The target is methylmalonyl-CoA epimerase from Chlorobiales.

Target sequence: MFKRIDHVAIAVKSLDESLATFRQLIDAGVAKVTLEDVPAQKVKVAFLHIGDTKIEFLEPTAADSVVSKFLEKRGEGLHHIALETDEIYSEVSTVKSRGFEPLNEPRVGAEHRLVAFLHPKETNRVLVEIVGQDAGETKAH

Starting binder sequence: NEEEKKEREENSEKFYNLQMSIYYLMMLIEEDEDMDEEKIKEYIAMLEGLEKKLEELYKKVENEEDKDEELLEELKEMLEFVRNLIKELEQ

This is the structural model for those sequences.
């Protein structure tokens, strides 16, 4: 069963401008910002933490970034959403039986959690990420 | 050990980021109704860049003492996926 939104990601032209806008919207005393370079995606990422969830901002660092192509075609806006479940294997099986298309079997993704992606064709052209349990509980090294 | 665990986590995160990029590029290609030859070449170049990064990660993981066999299998599958996208665009 999905229990909450883990994060919402927004493609933007400028992290600095978007963070400034959202920090005016959200009380600065409750929002923590963390920054990350992601060379594999050719993006800079900012996380705006709000309670147990976060807003992710993606700024492309190169003209050939997929996020740059997204901005060219769609403009700034919603890039993907992540939905959290306690049991990803049963959740993926359930959504598949409901006619959604998992693009991959659950595997270790960000923050050492199991993840799977759904084809956006069935979700209003929004990439949906299913985020499951911590993958590190299988075996000690 | 802790160093081997961190290495596996880093490899998995690199794959996750490449995977997201590839799925998003697939979506943008599927939505593009008026591709000319220049756009097709641009998409192929982007896919070839992602393919190269997948190959680099595969080689890195394959050469590690504590090989992540599950990740190697996933990398092979994603490489096939990307190569099929390129082949479809070349037609």
């Amino acid at each position: 069963m999905f229990k909450r939104i883990d994060h919402v990601a927004i493609a933007v032209k400028s992290l600095d401008e978007s963070l400034a806008t959202f920090r005016q919207l959200i009380d600065a005393g409750v929002a923590k910002v963390t920054l990350e370079d992601v060379p594999a995606q050719k993006v800079k990422v900012a996380f705006l933490h709000i309670g147990d969830t976060k807003i992710e901002f993606l700024e492309p660092t190169a003209a050939d970034s997929v996020v740059s192509k997204f901005l060219e075609k769609r403009g700034e806006g919603l890039h993907h959403i992540a939905l959290e479940t306690d049991e990803i294997y049963s959740e993926v099986s359930t959504v598949k039986s409901r006619g959604f298309e998992p693009l991959n079997e659950p595997r270790v993704g960000a923050e050492h959690r199991l993840v799977a992606f759904l084809h956006p064709k069935e979700t209003n052209r929004v990439l949906v990420e299913i985020v499951g349990q911590d993958a590190g509980e299988t075996k000690a090294h | 050990n802790e160093e081997e665990k961190k290495e596996r986590e880093e490899n998995s995160e690199k794959f996750y980021n490449l995977q997201m990029s590839i799925y998003y590029l697939m979506m943008l290609i599927e939505e593009d109704e008026d591709m000319d030859e220049e756009k097709i070449k641009e998409y192929i170049a982007m896919l070839e860049g992602l393919e190269k990064k997948l190959e680099e990660l595969y080689k890195k993981v394959e050469n590690e003492e504590d090989k992540d066999e599950e990740l190697l299998e996933e990398l092979k599958e994603m490489l096939e996926f990307v190569r099929n996208l390129i082949k479809e665009l070349e037609q």

Every structure and binding outcome here is a computed prediction, and none has been measured in an experiment.

What happens when Q19E puts a negative charge on the binder's first helix, where Gln19 rests against the target's Phe117? Predicted binding is much weaker than for the starting design, which remains the running best. The mutant has no reliable placement on the target. Glutamate has nearly the shape of glutamine, so the likely problem is charge, which is costly to shield from water beside an aromatic ring.

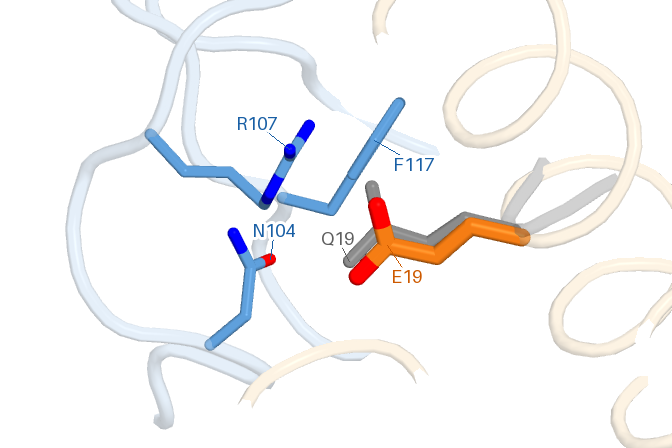
Q19E is laid onto the starting pose near the target's Asn104, Arg107 and Phe117, with the old side chain gray, the new one orange and target residues blue. These views use one predicted model apiece and draw its polar contacts as dashes; only those that persist from model to model count as bonds in the text.

How does L25E fare further along that helix, where the binder's Leu25 touches the target's Val66? This edit is predicted to destabilize the complex severely, and it is dropped. No dependable pose emerges. Leucine and valine make a natural nonpolar pair, and glutamate probably spoils it by bringing a charge that valine cannot satisfy.

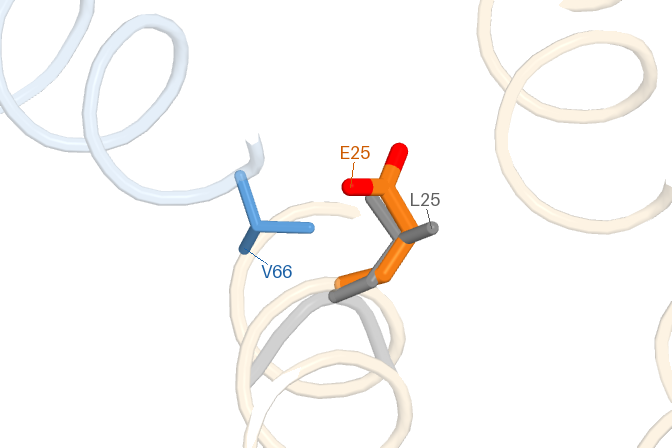
L25E is laid onto the starting pose beside the target's Val66.

What about L50Y in the binder's second helix, where Leu50 only grazes the target's Val66? The mutant ranks far lower and is set aside. Its position on the target is uncertain, and so faint an original contact does little to explain the loss. Perhaps the bulky tyrosine crowds the interface or disturbs the packing between the binder's own helices.

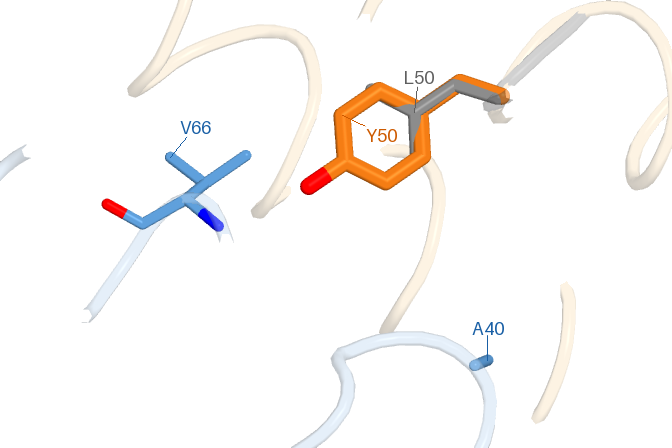
L50Y is laid onto the starting pose near the target's Ala40 and Val66.

Does it matter if L28I swaps the binder's Leu28, which lies against the target's Lys69 and Phe70, for its isomer? Predicted affinity decreases sharply, so the starting design is still the running best. The mutant finds no convincing pose. Isoleucine is just as greasy as leucine but branches next to the backbone, which suggests that this site depends on shape as well as nonpolar character.

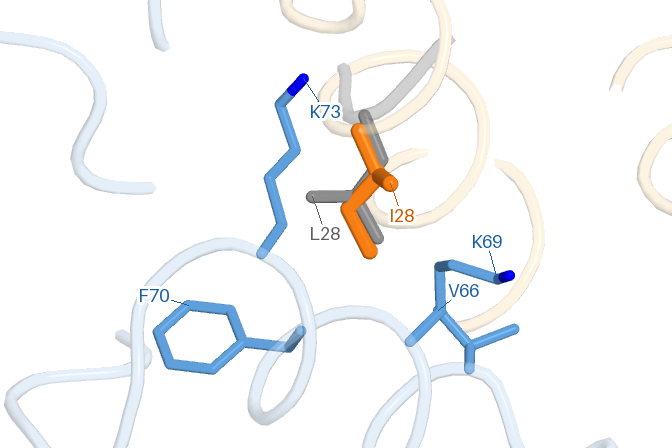
L28I is laid onto the starting pose among the target's Val66, Lys69, Phe70 and Lys73.

What comes of N17Q, which lengthens the binder's Asn17 where it meets the target's Val38 and Gln41? Predicted binding is stronger, and this mutant becomes the running best. Gln17 keeps both contacts and adds a hydrogen bond to Gln41, while the binder's Glu74 gains a salt bridge with the target's Arg107. The extra carbon plausibly brings the amide within reach of its partner, and glutamine also generally suits a helix better than asparagine does.

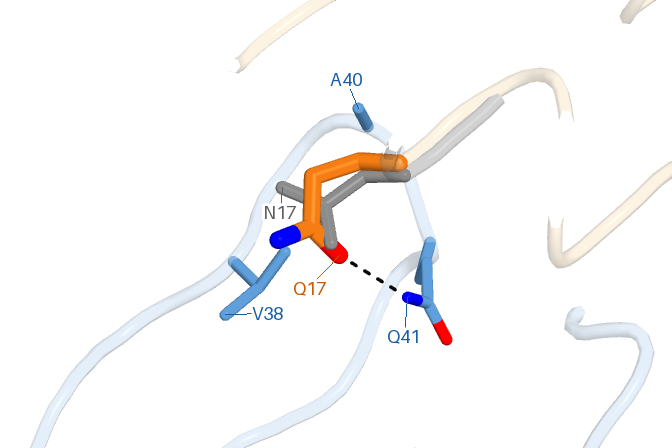
N17Q is shown with the target's Val38, Ala40 and Gln41.

With Gln17 in place, how does M27F do, putting a ring where the binder's Met27 touches the target's Pro120 and Arg125? Predicted affinity increases greatly, and Phe27 joins Gln17 in the running best. The ring holds both contacts and also reaches the target's His119. Elsewhere, the binder's Tyr23 settles against the target's Asn104, and its Tyr24 forms a hydrogen bond to the target's Arg74. A flat, rigid ring probably fits these histidine, proline and arginine surfaces better than a flexible methionine can.

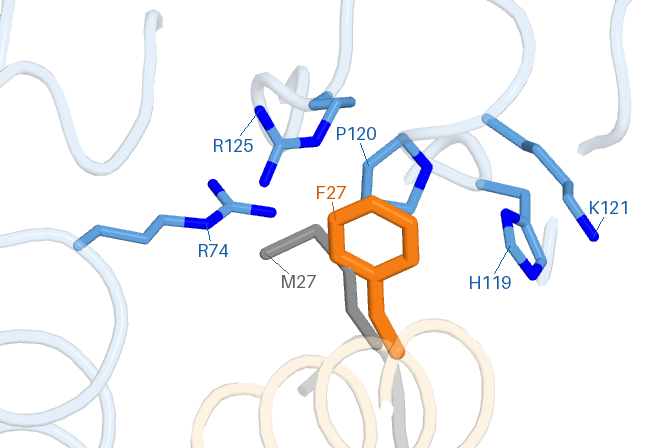
M27F is shown with the target's His119, Pro120 and Arg125.

What does Q19E do in a binder carrying Gln17 and Phe27, with Gln19 still against the target's Phe117? The mutant ranks far below the running best and is discarded. Once more there is no trustworthy pose. The gains elsewhere do not rescue the edit, which supports the idea that a negative charge is poorly suited to this spot.

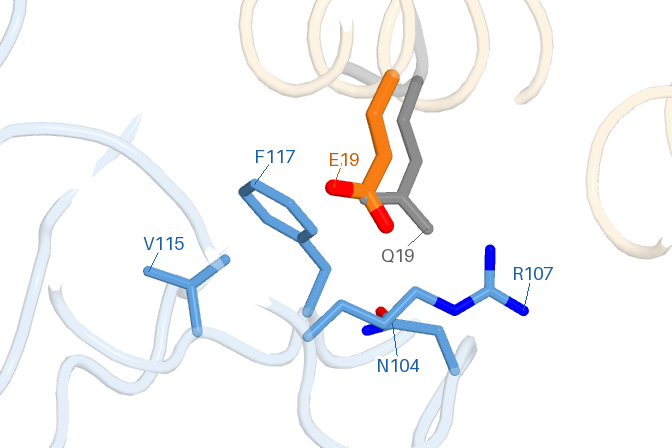
Q19E is shown near the target's Asn104, Arg107, Val115 and Phe117.

How does the complex respond to K14M, on the binder's first helix where Lys14 just brushes the target's Ala40? Predicted binding is about the same, and the running best keeps its lysine. Met14 does make fuller contact with Ala40. Alanine offers only a methyl group, though, so the added nonpolar contact may be too small to count.

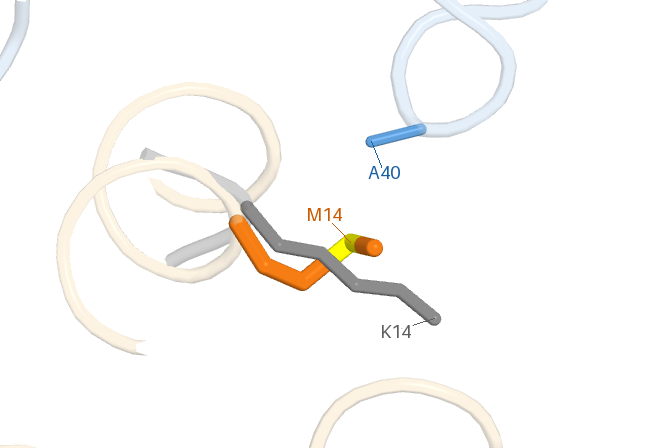
K14M is shown beside the target's Ala40.

What follows from S21D, where the binder's small Ser21 makes only light contact with the target's Gln41 and Val66? The ranking hardly moves, and the edit is not kept. Asp21 presses against both residues and forms a hydrogen bond to Gln41, while the binder's Lys14 and Lys53 pick up contacts with the target's Ala40. However, the binder's Gln17 now bonds to Gln41 through its backbone instead of its side chain. The new contacts may simply offset that exchange and the cost of a charge beside valine.

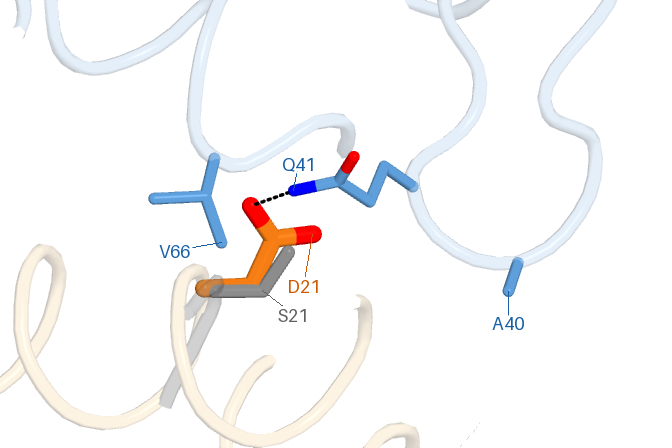
S21D is shown with the target's Ala40, Gln41 and Val66.

What if Q19T puts a short, neutral side chain where the binder's Gln19 meets the target's Phe117? Predicted affinity is essentially unchanged, so Gln19 stays. Thr19 only skims the target's Arg107 and Phe117, and the binder's Gln17 loses its packing against the target's Gln41. Since a looser contact costs so little, the trouble with glutamate at this position more likely came from its charge than from any special role of glutamine.

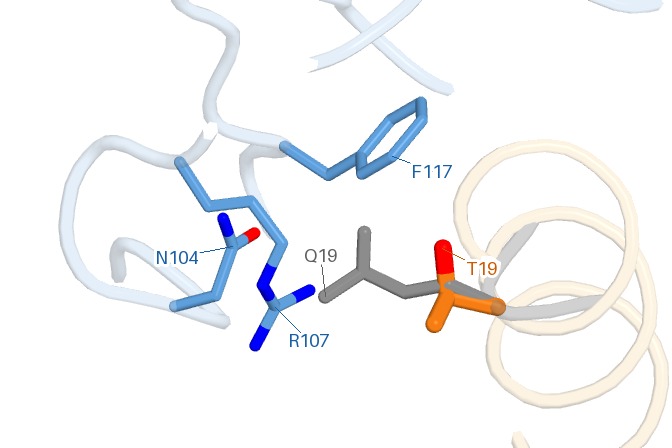
Q19T is shown near the target's Asn104, Arg107 and Phe117.

Where does E13I lead, given that the binder's Glu13 sits near the target's like-charged Glu36, touches Ala110 and forms a hydrogen bond to the backbone of Glu111? The mutant ranks level with the running best and is not carried forward. Ile13 makes only a glancing contact with the target's Gly109, and the binder's Gln17 switches to bonding the target's Gln41 through its backbone. Relief from repulsion may be cancelled by the loss of glutamate's useful contacts.

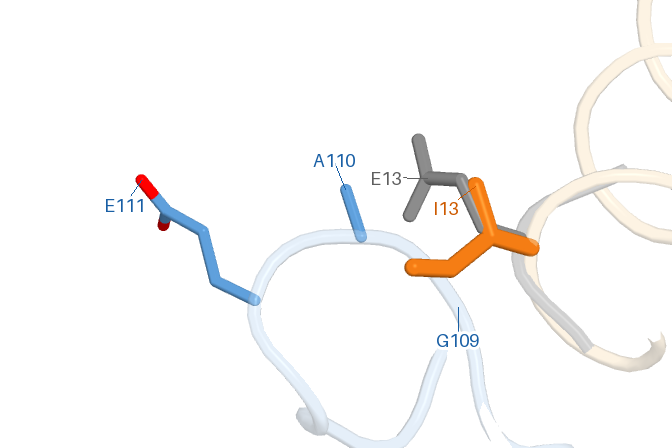
E13I is shown with the target's Gly109, Ala110 and Glu111.

What is the effect of S21V, a nonpolar replacement for the binder's Ser21 at its light contact with the target's Gln41 and Val66? The edit is predicted to destabilize the complex greatly, and serine stays. Val21 sits against both residues, but the binder shifts, with its Gln17 leaving the target's Ala40 and its Leu28 leaving the target's Lys73. Aspartate was tolerated here, so size alone is an unlikely cause. Valine's branch next to the backbone may push the helix out of position, and it offers Gln41 no hydrogen bond.

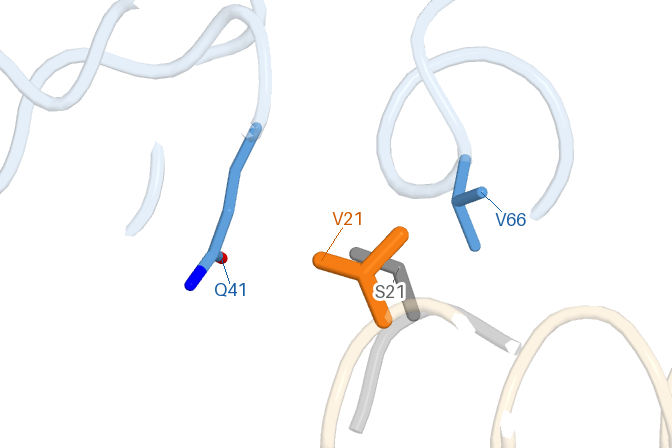
S21V is shown with the target's Gln41 and Val66.

In the binder's second helix, what does E42D do by shortening Glu42, which forms a salt bridge with the target's Lys69 but lies near its like-charged Glu72? Predicted binding holds steady, and the running best is unchanged. Asp42 keeps the salt bridge and no longer sits close to Glu72. Either acid seems able to serve the flexible lysine, and the repulsion was probably mild.

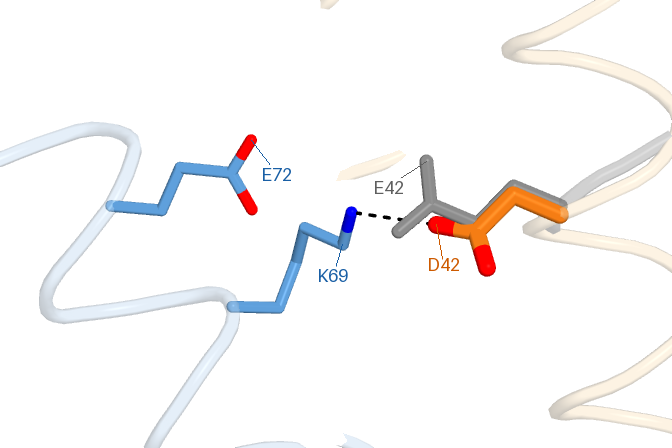
E42D is shown with the target's Lys69 and Glu72.

How does Y24M turn out, when the binder's Tyr24 lies against the target's Phe70, His79 and Leu127 and makes hydrogen bonds to Arg74 and the backbone of His79? This edit is predicted to stabilize the complex, and Met24 enters the running best alongside Gln17 and Phe27. Methionine gives up both hydrogen bonds, but keeps the packing and extends it to the target's Val66. The binder's Met20 also gains contact with His79. A flexible nonpolar chain likely fits this largely hydrophobic pocket well enough to outweigh the lost bonds.

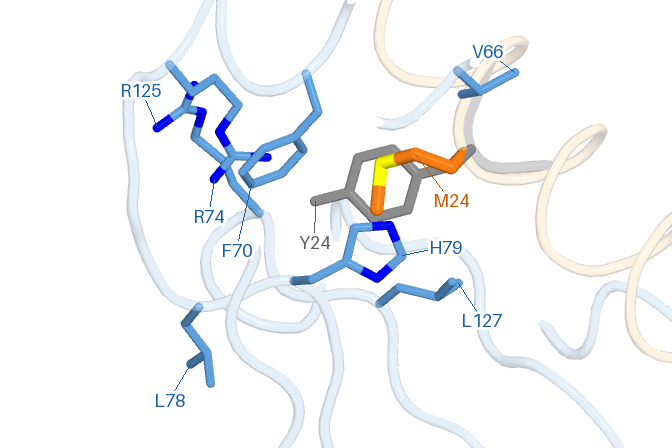
Y24M is shown with the target's Val66, Phe70, Arg74, His79 and Leu127.

With Met24 nearby and the binder's Ser21 now resting on the target's Val66, what does S21D bring? Predicted affinity stays about where it was, and Ser21 is retained. Asp21 again touches Val66 and the target's Gln41, forming a hydrogen bond with the latter. The backbone of the binder's Gln17 bonds to Gln41 too, but its Leu28 loses contact with the target's Lys73. As before, gains and costs appear to balance.

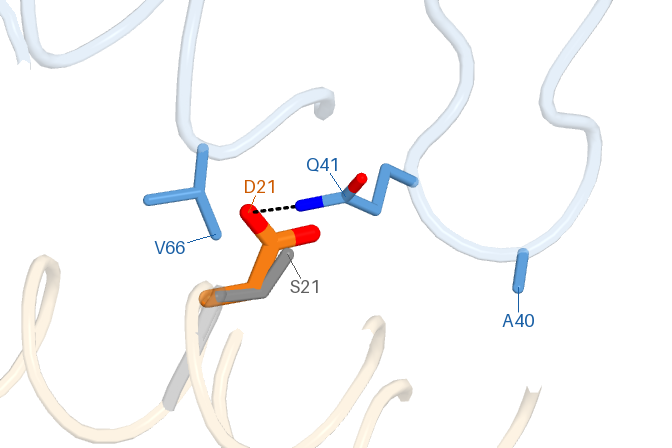
S21D is shown near the target's Ala40, Gln41 and Val66.

What happens when E13R reverses the charge of the binder's Glu13, which touches the target's Ala110 and sits near Glu36? The mutant ranks no higher or lower to speak of, and is not adopted. Arg13 forms no salt bridge with Glu36 and merely grazes the target's Gly109. The binder's Glu9 gains a hydrogen bond to the target's His112, and the backbone of its Gln17 gains one to Gln41. With acidic, nonpolar and basic residues all faring alike, position 13 probably contributes little.

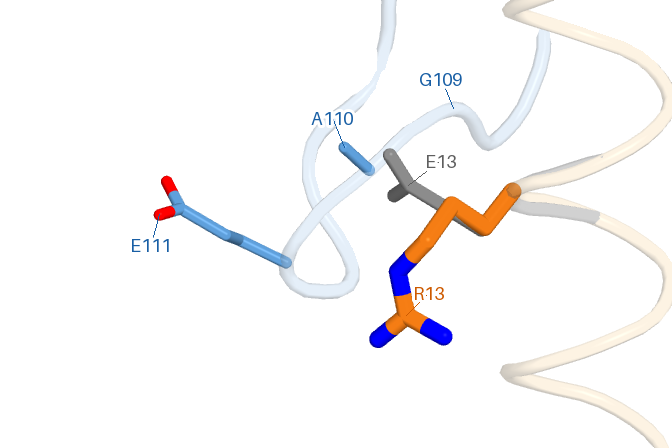
E13R is shown with the target's Gly109, Ala110 and Glu111.

How about E77T in the binder's third helix, where Glu77 has no consistent contact with the target? Predicted binding shows no real change, so glutamate remains. Thr77 makes no lasting contact either. The position appears to lie outside the working interface, where losing a charge has little effect.

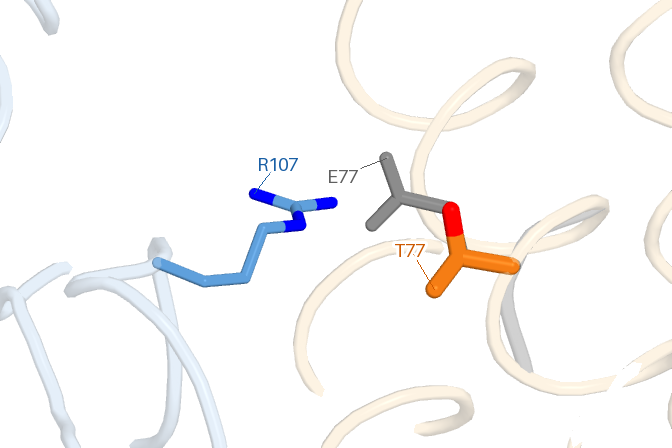
E77T is shown near the target's Arg107.

What results from Y23G, given that the binder's Tyr23 rests on the target's Leu103 and Phe117 and forms a hydrogen bond to the backbone of Leu103? Predicted affinity decreases steeply, and the running best keeps its tyrosine. The mutant cannot be placed on the target with any certainty. Glycine removes the ring and the hydrogen bond together, and it also tends to loosen a helix, so all three effects may contribute.

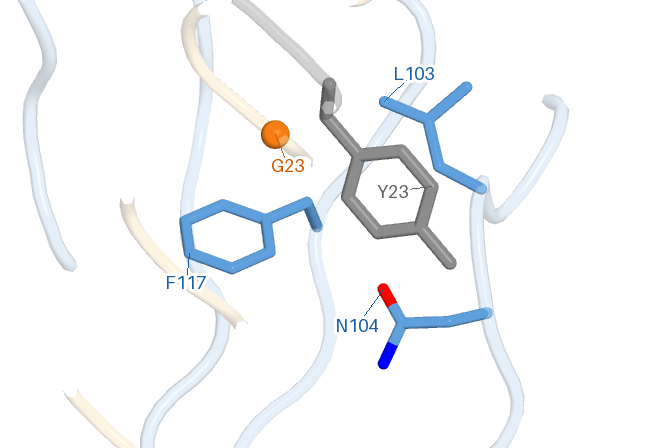
Y23G is shown with the target's Leu103, Asn104 and Phe117.

The best design overall carries N17Q, Y24M and M27F. It ranks far higher than the starting design, and its interface is predicted with confidence.

Final binder sequence: NEEEKKEREENSEKFYQLQMSIYMLMFLIEEDEDMDEEKIKEYIAMLEGLEKKLEELYKKVENEEDKDEELLEELKEMLEFVRNLIKELEQ

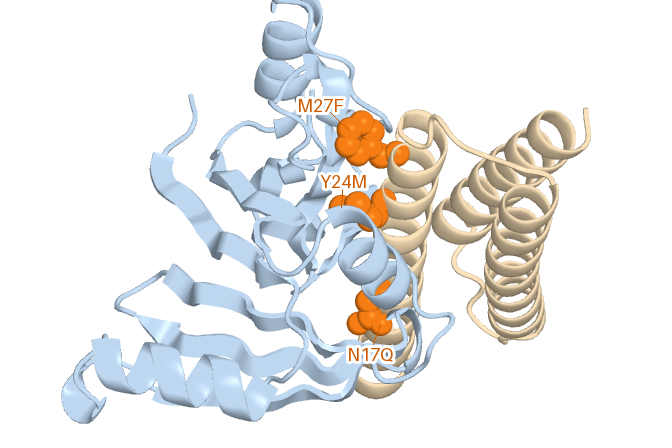
The final complex is shown with the target pale blue, the binder pale orange and the side chains that differ from the start as orange spheres.

The predictions favor a binder whose first helix lays aromatic and nonpolar side chains across this target. The binder's Tyr16, Met20 and Tyr23 gather around the target's Phe117, with the tyrosines making hydrogen bonds to the target's Glu129 and the backbone of Leu103. Of these, only Tyr23 was edited, so the value of the others is inferred from contacts. Binder position 27 favors an aromatic ring against the target's His119, Pro120 and Arg125, the largest predicted gain. Position 24 favors flexible methionine among the target's Val66, Phe70, His79 and Leu127, with leucines at 25 and 28 covering Val66, Lys69 and Phe70.

Position 17 does better with glutamine than asparagine beside the target's Val38 and Gln41, although its hydrogen bond comes and goes and is not a steady feature of the final design. Around the edge, the binder's Glu31, Asp32, Glu42 and Glu74 pair with the target's Arg125, Lys73, Lys69 and Arg107, respectively. Position 42 accepts either acid, and positions 13, 14 and 77 tolerate the edits tried.

The predictions argue against glutamate at binder positions 19 and 25, side chains branched next to the backbone at 21 and 28, glycine at 23 and bulky tyrosine at 50. They favor a neutral residue at 19, a small polar one at 21 and, more broadly, a close fit on the nonpolar surface over simply adding hydrogen bonds.